# Mutating a minibinder against Spiroplasma ribulose-phosphate 3-epimerase

The target is ribulose-phosphate 3-epimerase from Spiroplasma.

Target sequence: MNYKITPSLMTCDLLNIQTELTKLSKAGIDWIHFDLMDGKFVNNLGLTPMMSSQIKKIFPNITIDFHSMVNNIENILDQLNDVDYITIHFSSIQKTNLEELFKKIKSKNIKIGIGIDLDDNLNDISKLLDQVDLVTIMSIKPGFAGQAFNKLTWNTIDFLVKKRKENNYSYLLQIDGGVREENIIDLIKTGLDLIVVGSWLFNELDYSKRLLQLNEKIYLK

Starting binder: MTLKELYEEYKKTGDPIFLNKAFELAREQDYAKEKYGKSSEEEDRIRKFWVKKALKAVKEYLKQ

This is the structural model for those sequences.
Amino acid sequence: MNYKITPSLMTCDLLNIQTELTKLSKAGIDWIHFDLMDGKFVNNLGLTPMMSSQIKKIFPNITIDFHSMVNNIENILDQLNDVDYITIHFSSIQKTNLEELFKKIKSKNIKIGIGIDLDDNLNDISKLLDQVDLVTIMSIKPGFAGQAFNKLTWNTIDFLVKKRKENNYSYLLQIDGGVREENIIDLIKTGLDLIVVGSWLFNELDYSKRLLQLNEKIYLK
Amino acid sequence: MTLKELYEEYKKTGDPIFLNKAFELAREQDYAKEKYGKSSEEEDRIRKFWVKKALKAVKEYLKQ
Repeated sequence: MNYKITPSLMTCDLLNIQTELTKLSKAGIDWIHFDLMDGKFVNNLGLTPMMSSQIKKIFPNITIDFHSMVNNIENILDQLNDVDYITIHFSSIQKTNLEELFKKIKSKNIKIGIGIDLDDNLNDISKLLDQVDLVTIMSIKPGFAGQAFNKLTWNTIDFLVKKRKENNYSYLLQIDGGVREENIIDLIKTGLDLIVVGSWLFNELDYSKRLLQLNEKIYLK
Repeated sequence: MTLKELYEEYKKTGDPIFLNKAFELAREQDYAKEKYGKSSEEEDRIRKFWVKKALKAVKEYLKQ
């Protein structure tokens, strides 16, 4: 099993983001999950696109996966230049021309992700799996931290792990929402590549110690 | 860096980042063996040796 911990930046101390990123980097984190919300797709606001360029200037080796929870990403796409992945929710796609959108993202040398909500139809999503570099599985309703992990998500994880193997697809699998001490090891064992965490990491005083504790438990289980 | 070099850098500096990087590298090597068969028996023994040393170092670090 091979995984990365991908902290959700919006759940850190937002008044001290550079300090938080320095602590993450010193702990060995090289990938952050960057949430953008528009108050319409979900009733919240996240980080801003301009921040990704500022982050890359200071931390050039950090991977940014940009989680777009907006109704119309085309309005902000020109501002998304310093990100590595752009993830679009499947449920938002009917408001855009998907082929043109994917071509525009690819022309920026950015990788394509698809976000899967709890109630999305996996058969419909399967038609896109050969066209995406990342699949983000929501285990909670998008837009708000602190929700409990939905147990039906285990079936979605298993489906997408099998689909990737059977068809030799290359997408990374990411889980987002409700990752806690009681489920993180089991989630890692499923074949997920990217584990989005919030309070599991950011509530700790010492991020390096938290990651060491996880690494120790992985080898003991 | 190799698993040995990462462990030795931890012993030199006391910085736990080198233990976390050693575990990450060991997982990458385990994955490559599982998926592609890319690991000799000697490489497997070396990896297991350094993972065991890193686990002992983690236990000592966490007791402090």

All structures and binding changes described here are computer predictions, not laboratory measurements.

## F23Y and K59Y

The binder's F23 rests against target N215 and Y219, while its K59 grazes target E216. What happens when both become tyrosine?

The mutant is predicted to bind much worse than the starting binder, which remains the parent sequence. Y23 keeps its neighbors and adds target L212, and Y59 still only grazes E216. Elsewhere, binder P16 and L55 lose contact with target L212 and E216, respectively. The pair may shift how the binder sits.

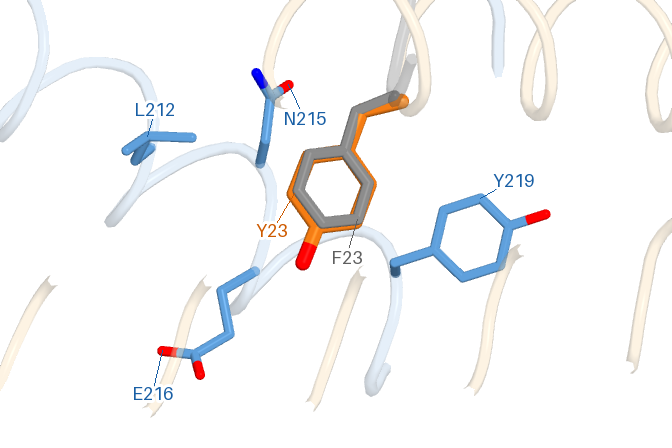
F23Y beside target L212, N215, E216 and Y219, with the old side chain gray, the new one orange and target residues blue. Here and below, any dashes link polar atoms that lie close in one sampled model; a bond that most other predictions lack is treated as absent in the text.

## D30E and L62F

Binder D30, on helix 2, skims target Y219, and L62, on helix 3, lies against target K209 and Q213. How do a longer acid and an aromatic ring fare?

They bring a predicted gain, and this mutant becomes the parent sequence. F62 keeps the leucine's partners and reaches target L212, as binder F23 now does too. E30 has no steady contact. Better covering of the hydrophobic L212 could explain the gain, but neither mutation can be credited alone.

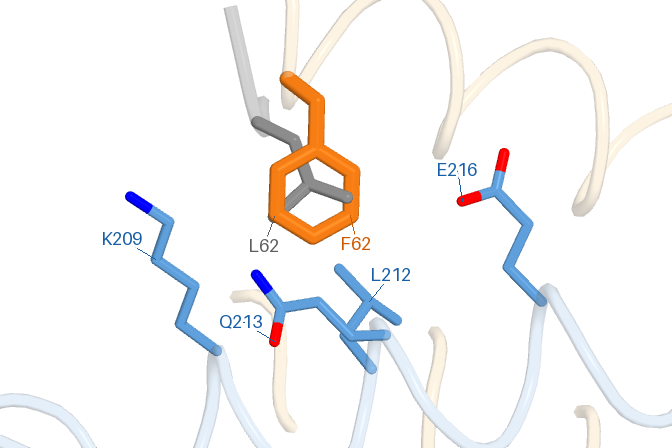
L62F among target K209, L212, Q213 and E216.

## R27F and E28W

Binder R27 lies against target Y3 and Y219, hydrogen-bonding to N215 and, through the backbone, to Y219. Binder E28 just brushes target N2. What do two aromatic residues do here?

The predicted loss is large, and the binder can no longer be placed reliably on the target. Phenylalanine lacks arginine's hydrogen-bonding side chain, which is a plausible cause, although the bulky tryptophan may contribute.

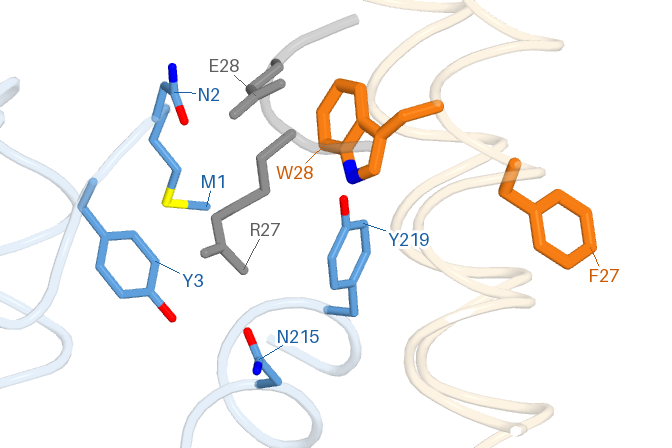
R27F and E28W overlaid on the parent's pose, with target M1, N2, Y3, N215 and Y219.

## I17Q and F23Q

On binder helix 2, I17 contacts target A27 and G28, and F23 covers target L212, N215 and Y219. What follows when both become glutamine?

This mutant is predicted to bind much worse, and its position on the target is uncertain. Swapping two hydrophobic side chains for polar amides probably removes packing that seats the helix.

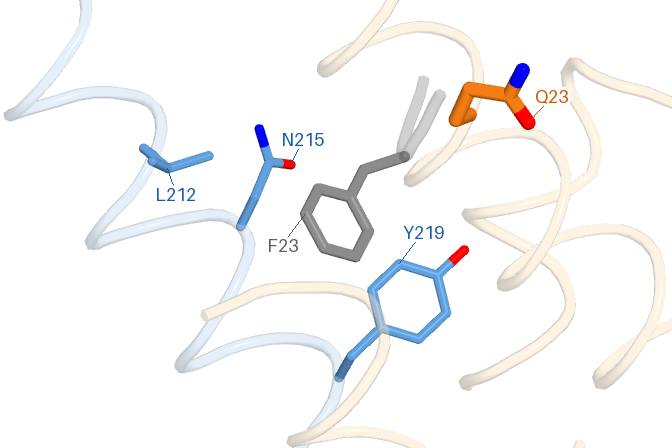
F23Q with target L212, N215 and Y219.

## F23Y and A26L

Binder F23 sits on target L212, N215 and Y219, and nearby binder A26 scarcely reaches Y219. What comes of adding a hydroxyl to the first and bulk to the second?

The result is a predicted loss. Both positions keep their contacts, and binder R27 even gains a hydrogen bond to target Y3, so the contacts do not explain it. Both mutants containing F23Y fare poorly, hinting that the hydroxyl is unwelcome, though neither isolates it.

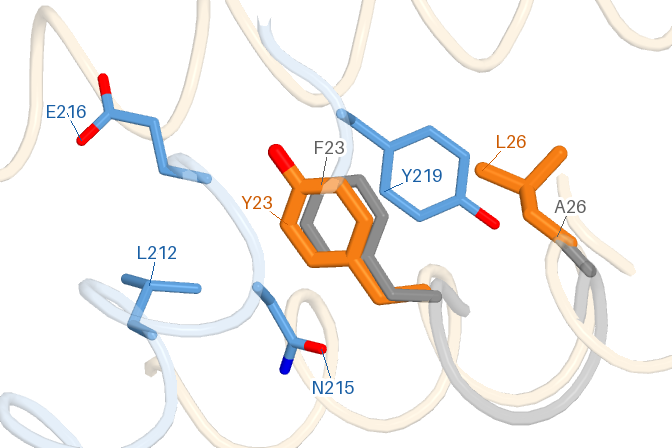
F23Y and A26L near target L212, N215, E216 and Y219.

## I17Y and Y31T

Binder I17 meets target A27 and G28, while binder Y31 leans on target N2. Does it matter if one site gains a ring and the other loses one?

Predicted binding is about the same, and the parent sequence stays. Y17 retains G28, T31 still meets N2, and binder K21 forms a salt bridge with target D30. The ring at position 31 looks dispensable, unless opposing effects cancel.

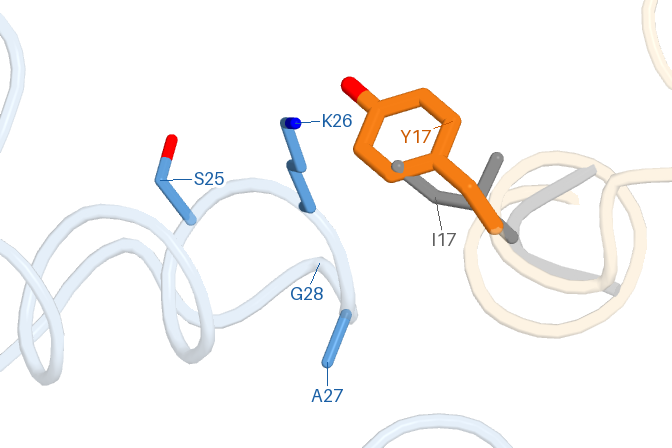
I17Y next to target S25, K26, A27 and G28.

## T13S and I17E

T13, on binder helix 1, has no lasting target contact, whereas I17 touches target A27 and G28. How does the binder respond to serine and glutamate at these sites?

It is predicted to bind worse. S13 makes no steady contact either, and E17 leaves A27 and G28 for target K26. Position 17 is the likelier cause, since a charged group is a poor match for alanine and glycine.

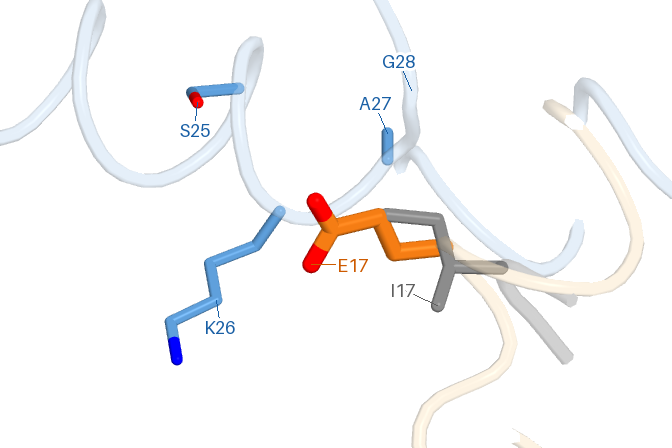
I17E with target S25, K26, A27 and G28.

## K59S

K59, on binder helix 3, makes only glancing contact with target E216. What is the effect of shortening it to serine?

There is essentially no predicted change, and the mutation is not kept. S59 is similarly marginal to E216, suggesting that the lysine's charge contributes little.

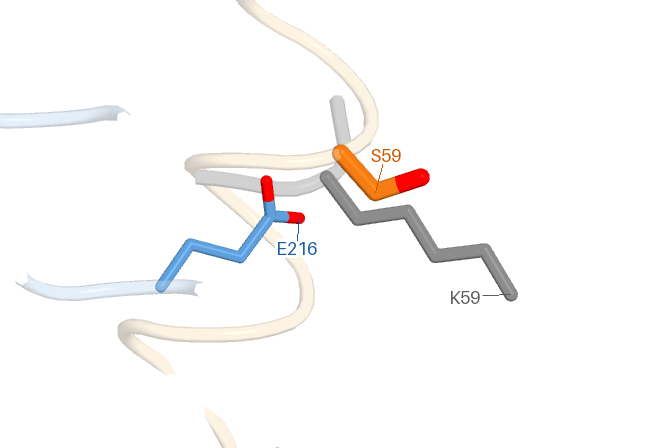
K59S and target E216.

## N20L

Binder N20, on helix 2, hydrogen-bonds to target N215 and the backbone of S208 and L212, and nestles against L211 and L212. What happens with leucine, similar in size but nonpolar?

The mutant is predicted to bind better and becomes the parent sequence. L20 gives up the hydrogen bonds and fits among target A27, S208, L211 and L212, while binder Y61 gains a hydrogen bond to target D206. This largely hydrophobic patch probably favors leucine. An amide must shed water to be buried, so even good hydrogen bonds may offer little net benefit.

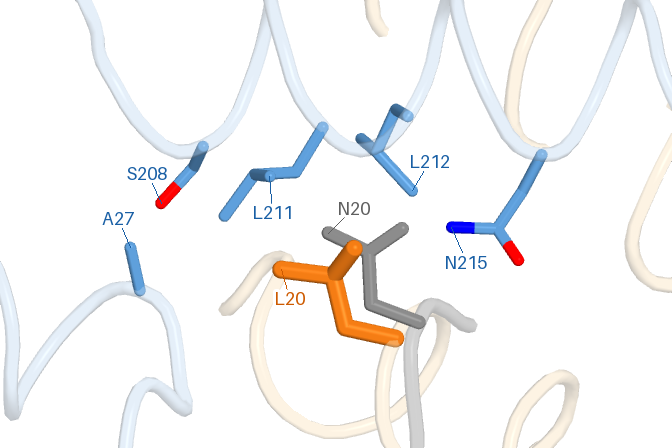
N20L among target A27, S208, L211, L212 and N215.

## R27N and E30Y

Binder R27 still contacts target Y3, N215 and Y219, and binder E30 now rests on Y219 and hydrogen-bonds to it. How do asparagine and tyrosine compare?

They produce a large predicted loss, with no dependable bound arrangement. Asparagine is probably too short to span the arginine's partners, and tyrosine removes the carboxylate beside Y219. Either change could be responsible.

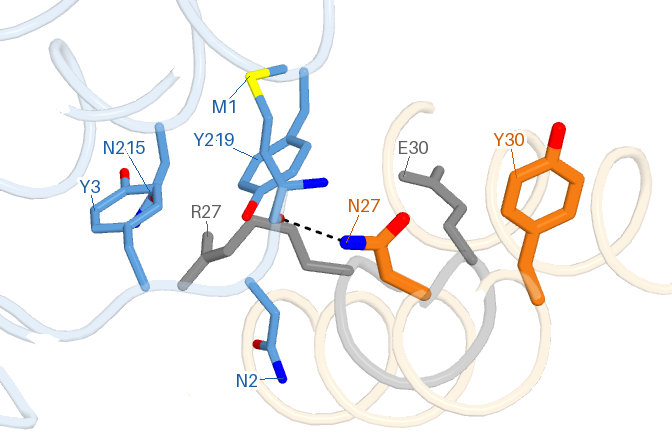
R27N and E30Y with target M1, N2, Y3, N215 and Y219.

## I17M and E24H

Binder I17 lies on target G28. Binder E24 forms a salt bridge with target K4 but also sits near the like-charged target D30. What do methionine and histidine change?

Predicted binding is much worse. M17 only skims target S25, K26 and G28, and H24 hardly reaches target N2 and Y3. Losing both the salt bridge and the packing seems to outweigh any relief of charge repulsion.

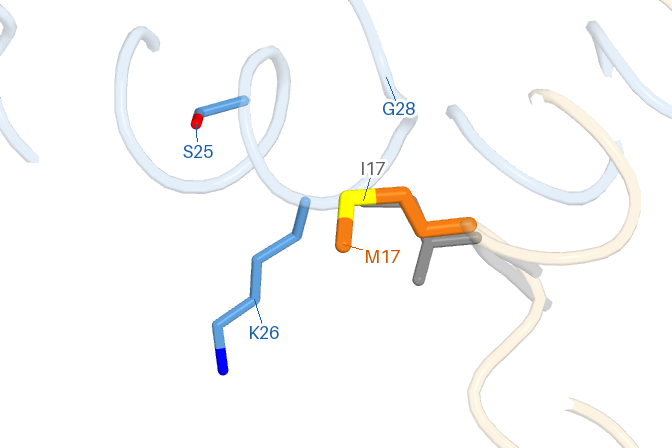
I17M near target S25, K26 and G28.

## F62L

Binder F62 spans target K209, L212 and Q213. What if it returns to the original leucine?

The mutant is predicted to bind about as well, and the parent sequence keeps F62. L62 holds K209 and Q213 but misses L212. Binder Y61 loses its bond to target D206, while binder V58 regains target E216. The ring appears unnecessary with L20 present, which raises the possibility that D30E contributed to the earlier predicted gain.

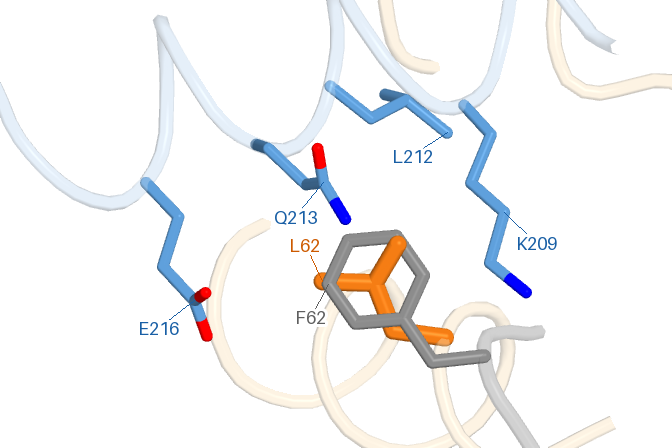
F62L beside target K209, L212, Q213 and E216.

## I17D and F62N

Binder I17 touches target G28, and F62 covers target K209, L212 and Q213. How do smaller, polar side chains perform in their place?

A large predicted loss follows. D17 hydrogen-bonds to the backbone of G28. N62 stays against K209 and adds a backbone hydrogen bond, but loses L212 and Q213. The new bonds apparently cannot make up for lost hydrophobic packing.

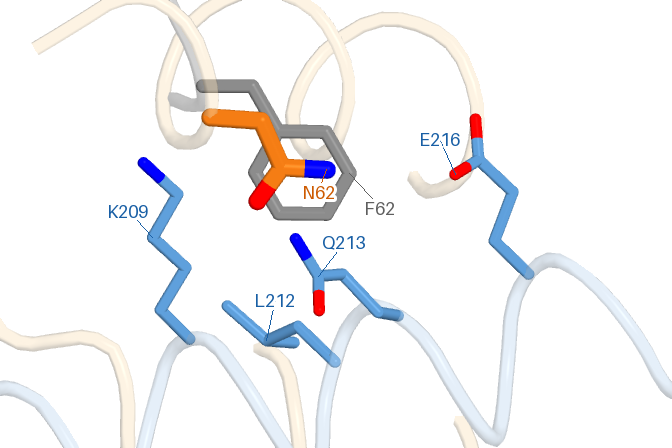
F62N with target K209, L212, Q213 and E216.

## E28Q

E28, on binder helix 2, lightly brushes target N2. Does removing its charge make a difference?

Predicted binding holds level, and the parent sequence is retained. Q28 brushes N2 just as lightly, as expected for a position at the edge of the interface.

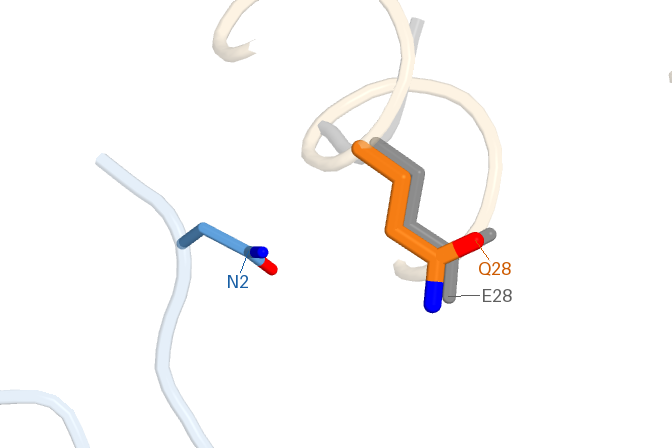
E28Q and target N2.

## E24D and L55H

Binder E24 pairs with target K4, and L55, on binder helix 3, presses against target E216 and Y219. What results from a shorter acid and a histidine?

This mutant is predicted to bind worse. D24 has no steady target contact, whereas H55 keeps both neighbors and adds a hydrogen bond to E216. Binder F23 also loses target Y219. Aspartate seems too short to reach K4, though histidine may share the blame.

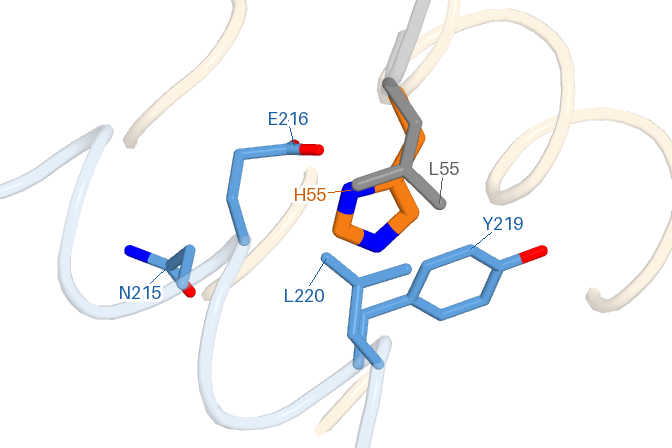
L55H among target N215, E216, Y219 and L220.

## K59N

In the current parent sequence, binder K59 forms a salt bridge with target E216. What happens when neutral asparagine replaces it?

The prediction is little changed, and K59 stays. N59 only grazes E216, so the bridge appears to be worth little, perhaps because water competes for both charges. This agrees with K59S.

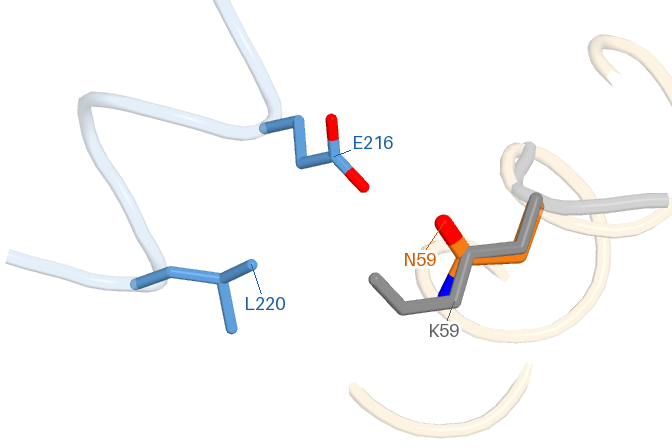
K59N near target E216 and L220.

## E30L

Binder E30 lies against target Y219 and hydrogen-bonds to it. How does leucine fare beside this aromatic ring?

It gives a predicted loss, so E30 stays. L30 finds no lasting target contact. This single mutation suggests that the position relies on a polar interaction with Y219 that leucine cannot supply.

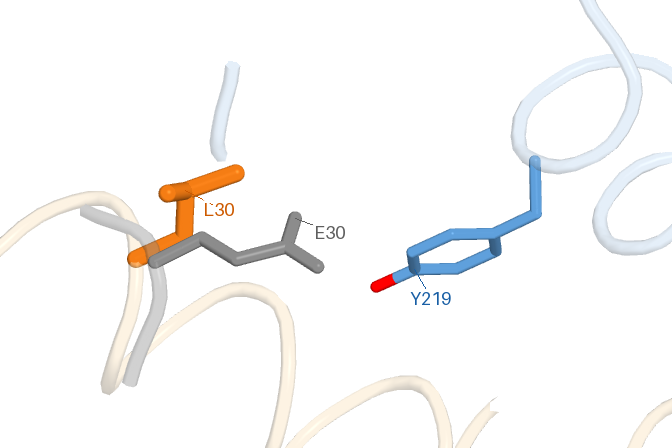
E30L and target Y219.

## What this target wants from a binder

The best design carries N20L, D30E and L62F, and is predicted to bind much better than the starting binder, with a confidently modelled interface.

Final binder: MTLKELYEEYKKTGDPIFLLKAFELAREQEYAKEKYGKSSEEEDRIRKFWVKKALKAVKEYFKQ

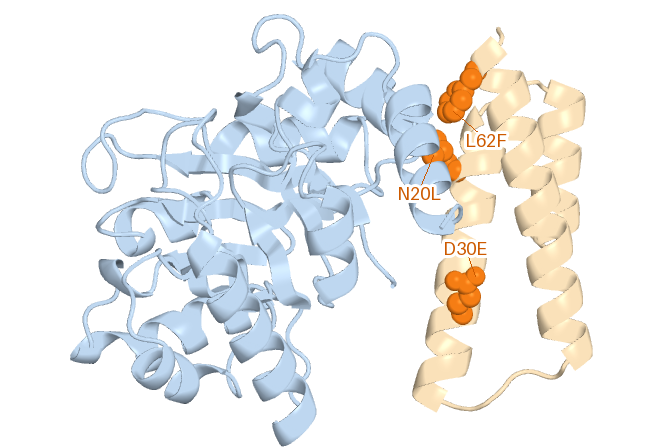
The final complex, with the target pale blue, the binder pale orange and the side chains changed by N20L, D30E and L62F as orange spheres.

The predictions favor a hydrophobic center, supplied by binder helices 2 and 3, around target L211 and L212. Leucine at binder position 20 has the clearest support. Phenylalanine appears to suit position 23, and either phenylalanine or leucine serves at 62. Position 17 seems to need a side chain that rests on target G28, as isoleucine and tyrosine do.

Around that center, the predictions favor long, charged binder side chains: E24 reaching target K4, R27 spanning target Y3, N215 and Y219, and E30 bonding to Y219. Only E30 is tested alone, so the case for the other two is less direct. Binder positions 28 and 59 tolerate neutral polar replacements.

The predictions discourage acids at binder position 17, glutamine or tyrosine at 23, asparagine at 62, and shorter or aromatic residues at 24 and 27, all on the evidence of paired mutations. They also discourage adding hydrophobic residues indiscriminately: leucine brings a predicted gain at position 20, among nonpolar target side chains, but a predicted loss at 30, where it removes a hydrogen bond and finds no packing in return.